# Nanobody substitutions at a surface of 3-hydroxybutyryl-CoA dehydratase

The target was 3-hydroxybutyryl-CoA dehydratase from Thermoactinomycetaceae, possibly a single domain of the protein. Its binding site combined hydrophobic and charged residues from helices and neighboring loops. The binder was a 116-residue nanobody. All structures and outcomes described here came from computation, and none was measured experimentally.

Target sequence: MVFGKVNPTGKYWEMCEVGDRVRETRTVTVKDLFSYLGVTDDQNPLYLEENYAIQAGFEQAVVPAGLFVGWLTSLASMHLPGPGSMIKELRLSFPQALKLGEKVNLSLELTHKCEREKTVTLKASVTSLGKSIVEGEIDVFPPRPLRSLLDNAFENF

Starting nanobody: QVQLQESGGGLVQAGGSLRLSCAASGNVNIISYFGWYRQAPGKEREFVAGILRTVTEYADSVKGRFTISRDNAKNTVYLQMNSLKPEDTAVYYCAAEVPGDPNEYWGQGTQVTVSS

Structure prediction before any mutation:
Amino acid sequence: MVFGKVNPTGKYWEMCEVGDRVRETRTVTVKDLFSYLGVTDDQNPLYLEENYAIQAGFEQAVVPAGLFVGWLTSLASMHLPGPGSMIKELRLSFPQALKLGEKVNLSLELTHKCEREKTVTLKASVTSLGKSIVEGEIDVFPPRPLRSLLDNAFENF
Amino acid sequence: QVQLQESGGGLVQAGGSLRLSCAASGNVNIISYFGWYRQAPGKEREFVAGILRTVTEYADSVKGRFTISRDNAKNTVYLQMNSLKPEDTAVYYCAAEVPGDPNEYWGQGTQVTVSS
């Protein structure tokens, strides 16, 4: 078969299981910082000026918290529950700053399913060398089954 | 549009130093990203060093020996190469990326040859 199924949707709520988990390792680069700057226009001197960061009491320029948020939500929307997922709420803390060039481990683990809302709760973490960089939870609406032939057959007005 | 011109390459003995320059013209600004890359014969192009404002990064193979810097008044990026080794022999390329511009810009390259 040359082409099987088109990009599958993520796990529907009924298919999500407590204990489902995804992990990813990344090295944080200046190129990643450039991409963040390009999207956000965030020119905070803590991120962009080595001398400023050192005078502020950091070892080096600080990695923006927003990069980690984006990577964690990407794990949710691409892997667990996956495509079609919608972020409902983020409850994150940032215990320690991270410097550029370090390797991080990102992790999501499904810890709770809410039947009333049809949401799941993911325990989120980013760690580097055993230190917690980001910790907290993400609530997500998993994808819903696409509407059937009935919706597609209706007039588009 | 961005144009990049490298200079400063040449022949040097092992242990020596060279300073490469990359003059940029066109729509570059203070938040543009600049990088140095190199390609030895028969090998793929590899990252050497990058800079955004004053924040820098280096390939492990050159860390501690090479220093990237920029002069915003001259729109010029430099690569100071110290303690050169024969393994550093390559064509060195300057590259730039500008926020909001999807293109990558490259210079024509400058040859660095380190003799033992």

Numbering runs sequentially along each chain and follows no antibody convention. All substitutions were in the binder, and each trial was built on and compared with the best design so far, called the reference.

In the starting model, binder Tyr33 in CDR1 lay against target Val30, Lys31 and Phe34. In CDR2, binder Leu52 covered target Leu33, Phe34, Leu37 and Leu48, while binder residues 53 to 55 ran alongside target Leu48, Glu49 and Glu50. CDR3 met target Lys31 and Phe34 through Glu97, and Phe34 through Pro99.

## The helix face and the segment around target Leu48

In trial 1, the complex bearing Y33V/T56S/E97Q was predicted to be far looser than the reference. No reliable pose emerged. Valine probably could not cover the helix surface spanned by binder Tyr33, and glutamine lacked the charge with which binder Glu97 had paired with target Lys31. Binder Thr56 had only grazed the target.

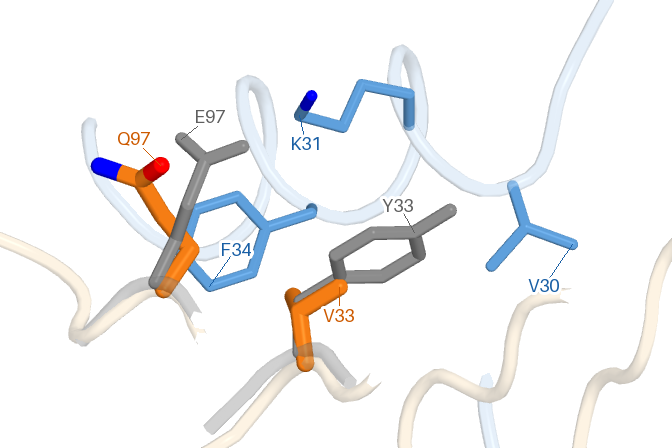
Y33V and E97Q overlaid on the reference pose near target Val30, Lys31 and Phe34, with old side chains gray, new ones orange and target residues blue. Only one of the repeated predictions is pictured each time, with dashes for its possible hydrogen bonds; the text follows the consensus of the predictions, so the two can differ.

Trial 2 evaluated R53S/T54Y/E57Y, and the prediction was strongly unfavorable. Binder Arg53 had formed a salt bridge with target Glu49, Thr54 had hydrogen-bonded along target residues 48 to 50, and Glu57 had bonded to the backbone of target Val30. Disturbing these polar anchors together may explain why the variant could not be placed with confidence.

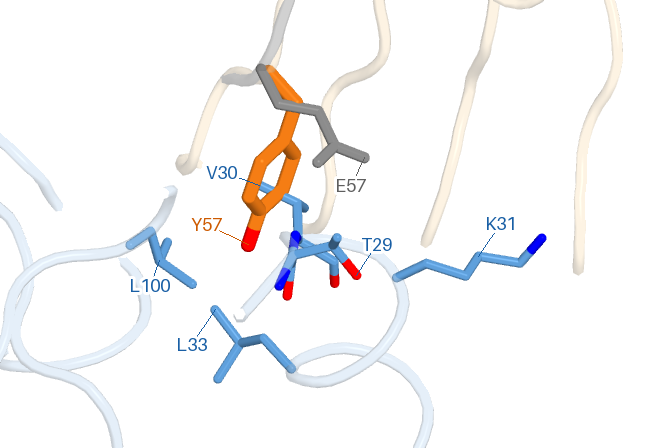
E57Y overlaid on the reference pose near target Thr29, Val30 and Leu33.

For I30R/E57D/P99L, in trial 3, the computed consequence was a gain in binding. The shorter Asp57 kept the bond to the target Val30 backbone and also lay against target Thr29, while Leu99 extended the CDR3 contact from target Phe34 to Leu37. Binder position 30 made no lasting contact before or after. Elsewhere, binder Ser32 met target Phe34 and Arg53 bonded to target Gln43, although Ile31 left target Leu37. The gain could not be assigned to one substitution, and all three were carried forward.

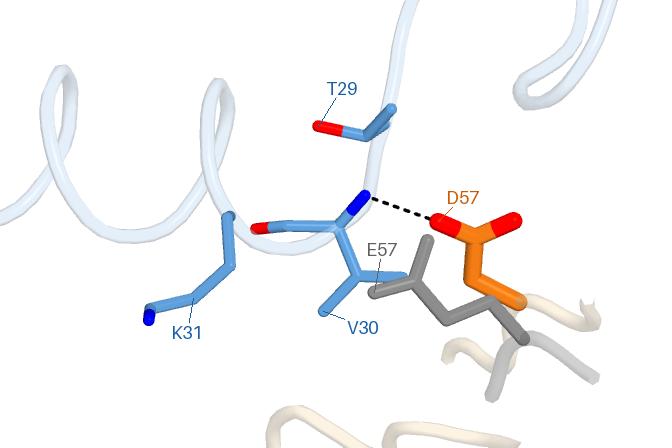
E57D beside target Thr29, Val30 and Lys31.

## CDR3 and the contacts near target Val30

With Y33D/L99S included, the binder of trial 4 was expected to fall far short of the reference. Small polar side chains replaced two larger ones that had rested on target Phe34, and no dependable pose remained. Aspartate might have complemented target Lys31, but probably could not make up for the lost nonpolar surface.

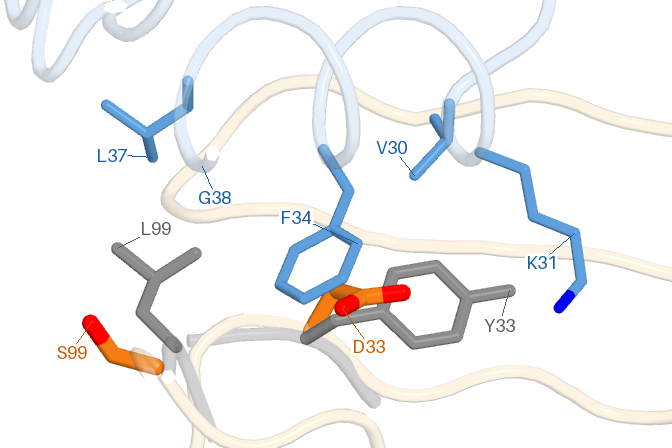
Y33D and L99S with target Val30, Lys31, Phe34 and Leu37.

In trial 5, D57E/E97L/L99P gave a complex predicted to be much looser. Its pose was uncertain. Glu57 and Pro99 had both been accommodated in the starting binder, so suspicion fell on E97L, which removed the charged partner of target Lys31.

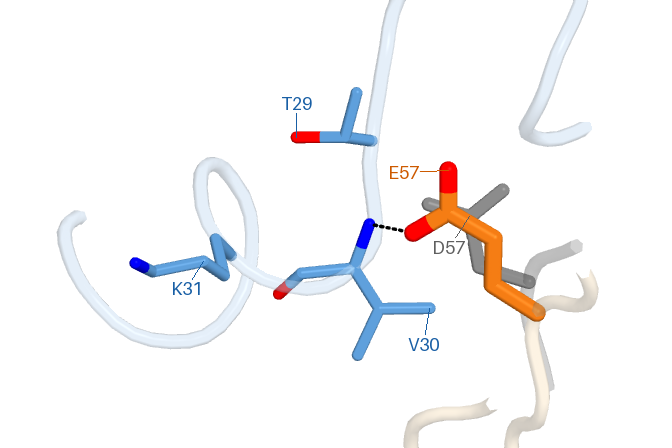
D57E beside target Thr29, Val30 and Lys31.

The prediction for D57P/L99Y in trial 6 was strongly unfavorable. Proline could not reproduce the hydrogen bonding of binder Asp57 at target Val30, and tyrosine may have been too bulky for the space by target Phe34 and Leu37. Without a credible pose, neither explanation could be checked.

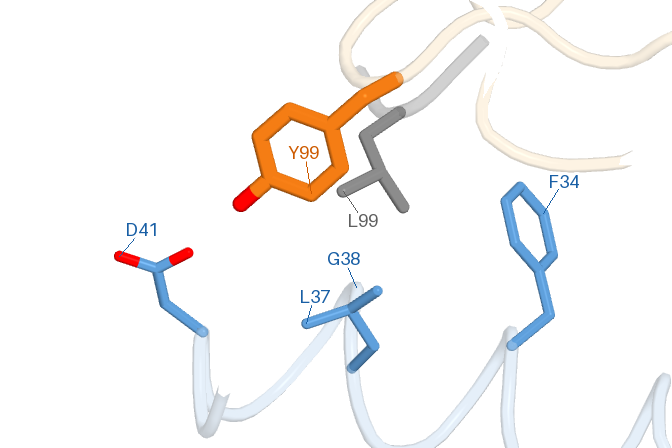
L99Y overlaid on the reference pose near target Phe34, Leu37 and Gly38.

Trial 7 introduced R53P/L99K, with a large computed loss of binding. The binder had no well-defined position. Proline removed the arginine that had engaged target Gln43, Leu48 and Glu49, and may have distorted CDR2. Lysine brought a charge to a position that had faced hydrophobic target residues.

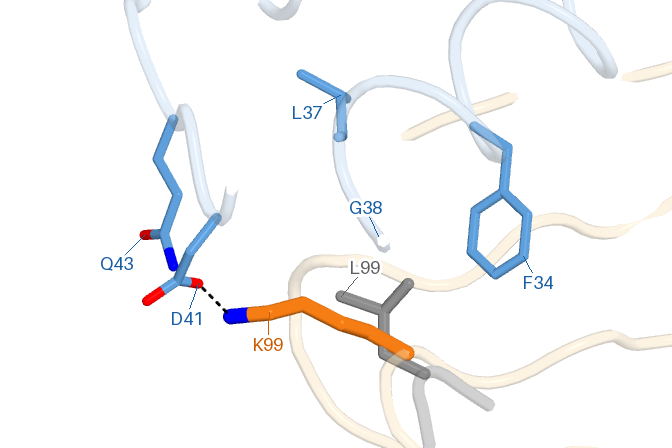
L99K with target Phe34, Leu37, Asp41 and Gln43.

## CDR1 and the edges of the site

Carrying R30E/I31V, the binder of trial 8 was predicted to outbind the reference. Val31 touched target Leu37, where Ile31 had no longer held a steady contact. Glu30, like Arg30, stayed clear of the target. Binder Glu104 gained a salt bridge with target Lys31, while Ser32 drew back from target Phe34. These distant changes suggested a small shift in the fit, though either substitution could have caused it. Both were carried forward, and in this new reference binder Leu99 lay against target Leu37 and Gly38.

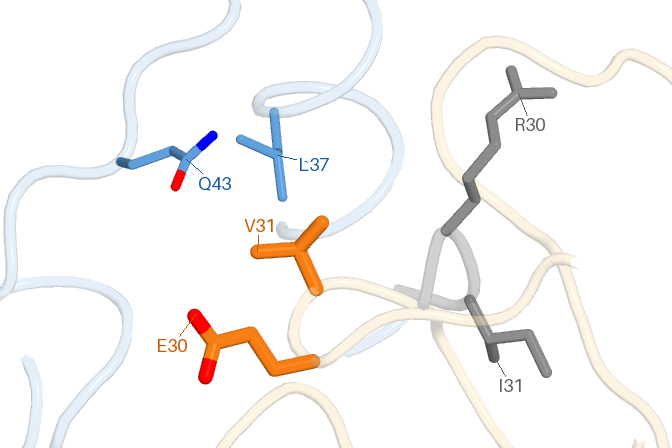
I31V and R30E near target Leu37 and Gln43, with the previous binder overlaid on the new pose.

In trial 9, the complex with D57N/E97D/L99T was modelled as far looser than the reference. No trustworthy pose was found. Asp97 kept the negative charge but may have been too short to reach target Lys31. The simultaneous loss of charge at binder position 57 and of hydrophobic bulk at position 99 left the cause open.

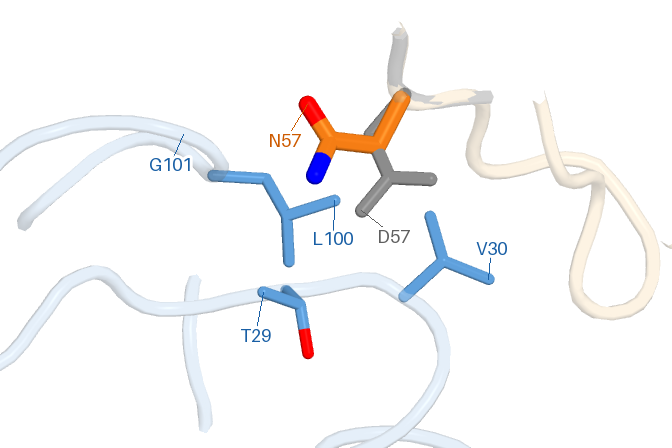
D57N overlaid on the reference pose near target Thr29, Val30 and Leu100.

Trial 10 tested Y33D/G50L, for which the prediction was strongly unfavorable. The variant again lacked a reliable pose. Aspartate removed the ring of binder Tyr33 from the target helix, and leucine may have crowded target Val30, which binder Gly50 had only brushed.

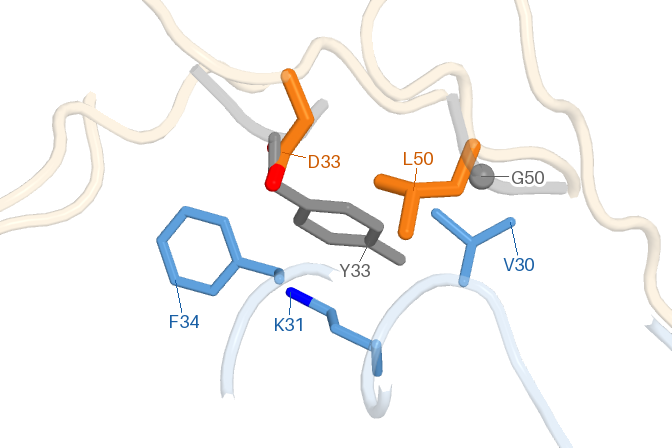
Y33D and G50L with target Val30, Lys31 and Phe34.

The computed effect of S32E/V55T/L99M in trial 11 was a loss of binding. Several contacts were nevertheless added: Glu32 and Met99 reached target Phe34, Thr55 hydrogen-bonded to the backbone of target Tyr47 and Leu48, and binder Thr54 gained a backbone bond with target Leu48. However, Thr55 gave up the valine's packing on target Glu50 and Leu100, binder Leu52 left target Leu37, and the salt bridge from binder Arg53 to target Glu49 disappeared. The new contacts apparently did not compensate.

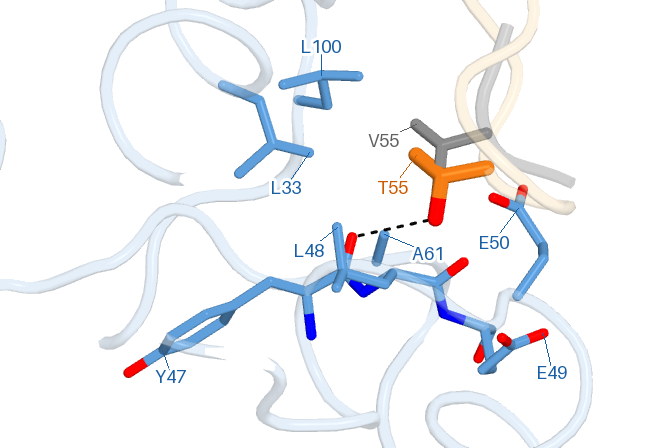
V55T among target Tyr47, Leu48, Glu50, Ala61 and Leu100.

With E30R/D57E, the binder of trial 12 was expected to underperform the reference. Glu57 retained the bond to the target Val30 backbone but touched target Thr29 in place of Leu100. Binder Leu52 lost target Leu37, and Glu104 lost its salt bridge with target Lys31. Arg30 remained out of contact, so any effect of its charge was presumably indirect.

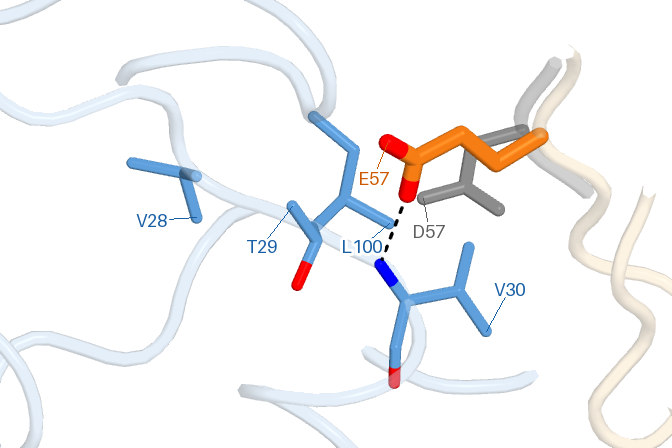
D57E beside target Thr29, Val30 and Leu100.

In trial 13, S32I/Y33M/L99I yielded a complex predicted to be looser than the reference. Met33 touched the same target residues as tyrosine, and Ile32 added packing on target Phe34 and Leu37. Ile99 kept target Leu37 but lost Gly38, and binder Leu52 again lost target Leu37. A flexible methionine may have covered the helix less well than a ring, although the contacts did not settle this.

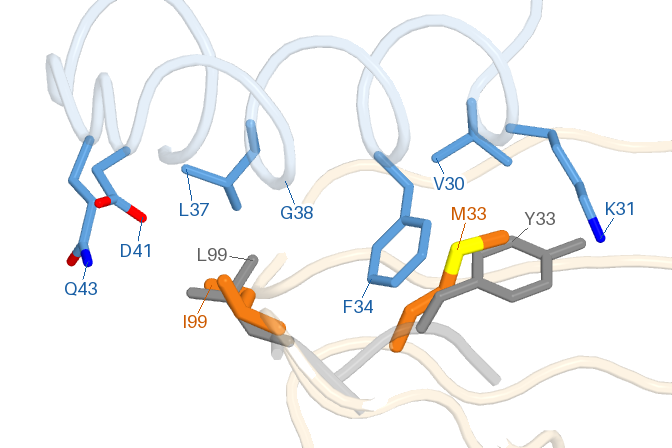
Y33M and L99I with target Val30, Lys31, Phe34, Leu37 and Gly38.

## The hydrophobic patch around target Leu37

For L52I/D57N, evaluated in trial 14, the prediction was strongly unfavorable. Ile52 kept target Leu33 and Phe34 but exchanged Leu37 and Leu48 for Val30. Asn57 preserved the aspartate's contacts and added target Thr29. Binder Thr54 lost its bond to the target Leu48 backbone, and the salt bridge between binder Glu104 and target Lys31 was also lost.

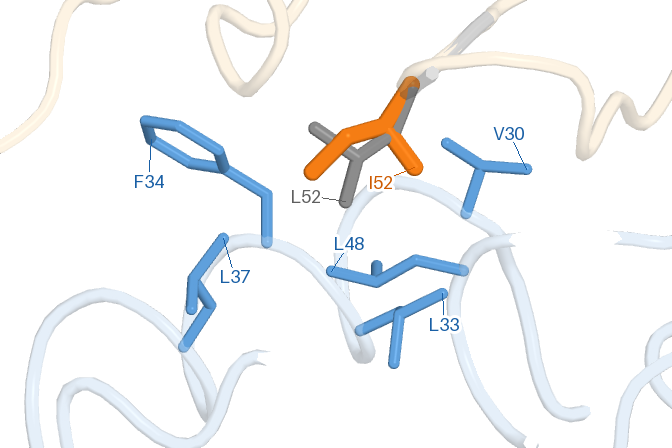
L52I among target Val30, Leu33, Phe34, Leu37 and Leu48.

G50M/L52G, in trial 15, brought a large computed loss. Glycine removed the side chain that had filled the target's hydrophobic patch. Methionine at binder position 50 apparently could not stand in for it, and no convincing pose was obtained.

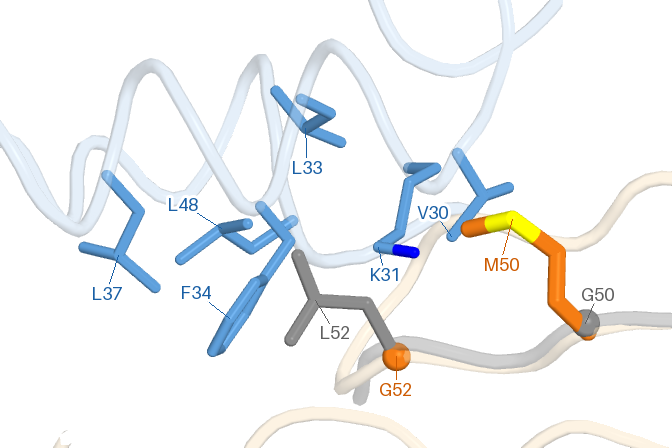
L52G and G50M overlaid on the reference pose near target Val30, Leu33, Phe34, Leu37 and Leu48.

With L52I/V98I included, the binder of trial 16 was predicted to bind less well than the reference. Ile52 again traded target Leu37 and Leu48 for Val30. Binder position 98 only grazed target Phe34 with either residue, and Ser32 gained contact with that ring. The repeated shift suggested that isoleucine, which branches nearer the backbone, could not span the patch as leucine did.

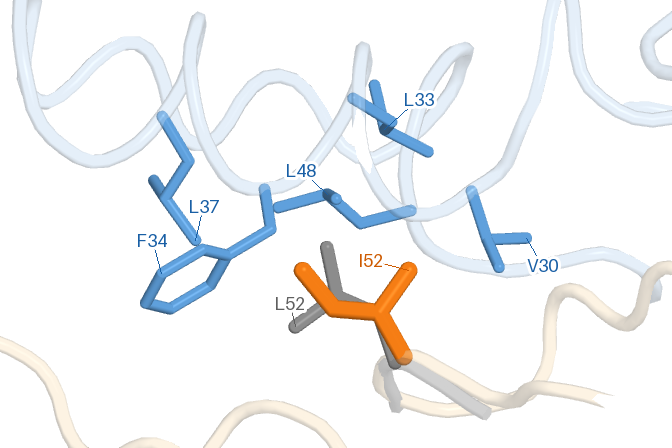
L52I with target Val30, Leu33, Phe34, Leu37 and Leu48.

In trial 17, the complex bearing Y33Q/L52Y was modelled as much looser than the reference. The pose was unresolved. Glutamine removed the aromatic cover over target Val30, Lys31 and Phe34, while tyrosine was probably too large for the space binder Leu52 had occupied.

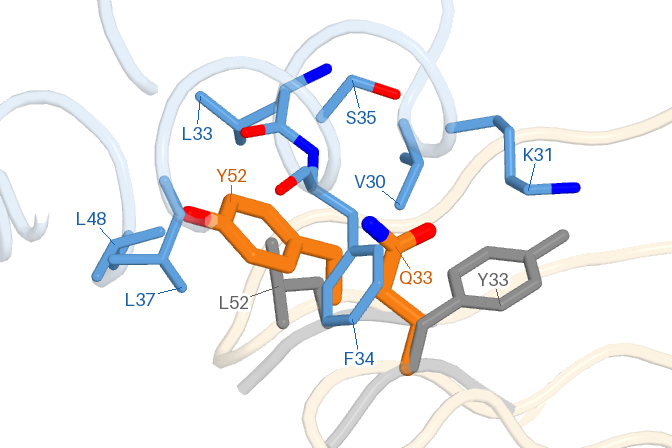
L52Y and Y33Q overlaid on the reference pose near target Val30, Lys31, Phe34, Leu37 and Leu48.

Trial 18 evaluated V31N/L99P, and the prediction was favorable. Asn31 kept the contact with target Leu37, while Pro99 rested on target Phe34, whereas leucine had lain against Leu37 and Gly38. The restored proline may have stiffened CDR3, but the contacts alone did not explain the gain. Both substitutions were retained.

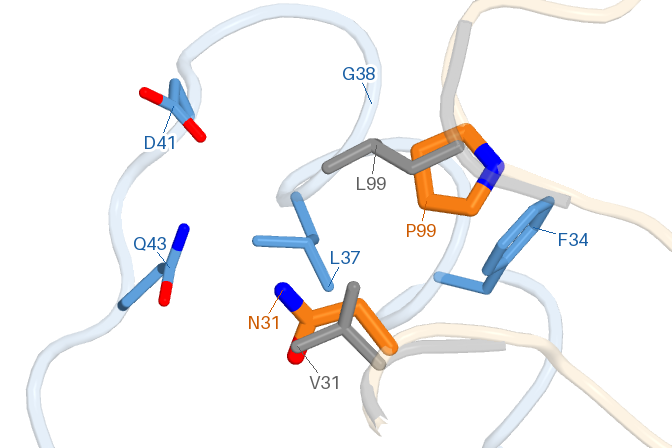
L99P and V31N with target Phe34, Leu37, Gly38 and Gln43.

## The interface as a whole

The variant from trial 18 was the best overall. It differed from the start by I30E/I31N/E57D and was predicted to bind far better, although confidence in its interface was only moderate.

Final nanobody: QVQLQESGGGLVQAGGSLRLSCAASGNVNENSYFGWYRQAPGKEREFVAGILRTVTDYADSVKGRFTISRDNAKNTVYLQMNSLKPEDTAVYYCAAEVPGDPNEYWGQGTQVTVSS

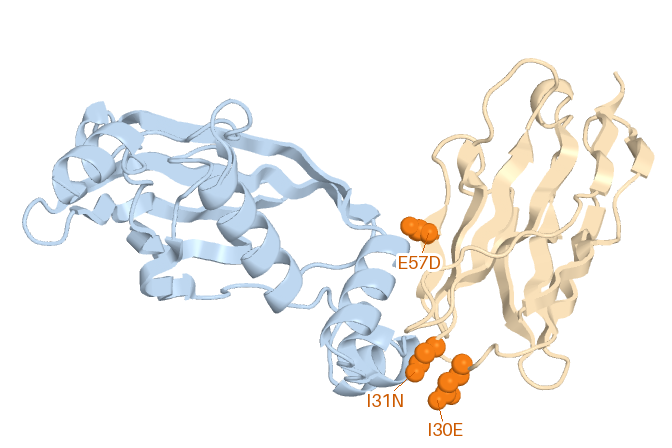
The final complex, with the target pale blue, the binder pale orange and side chains that differ from the start shown as orange spheres.

The predictions favored a hydrophobic center, with binder Leu52 spanning target Leu33, Phe34, Leu37 and Leu48, binder Tyr33 covering target Val30, Lys31 and Phe34, and binder Val55 packing near target Leu48 and Leu100. Around it they favored complementary charges, with binder Glu97 facing target Lys31 and binder Arg53 facing target Glu49. Binder Thr54 and Asp57 supplied hydrogen bonds to the target backbone.

The rim was more permissive. The best design paired a noncontacting glutamate at binder position 30 with asparagine at 31, and either proline or leucine at 99 appeared in improved designs.

Because substitutions always came in groups, individual preferences remained inferences. With that limit, the predictions argued against replacing binder Tyr33, changing the shape of Leu52, shortening or neutralizing Glu97, removing Arg53, adding bulk at Gly50, or placing polar or charged residues at position 99. Extra peripheral contacts were not favored when they came at the cost of the central packing.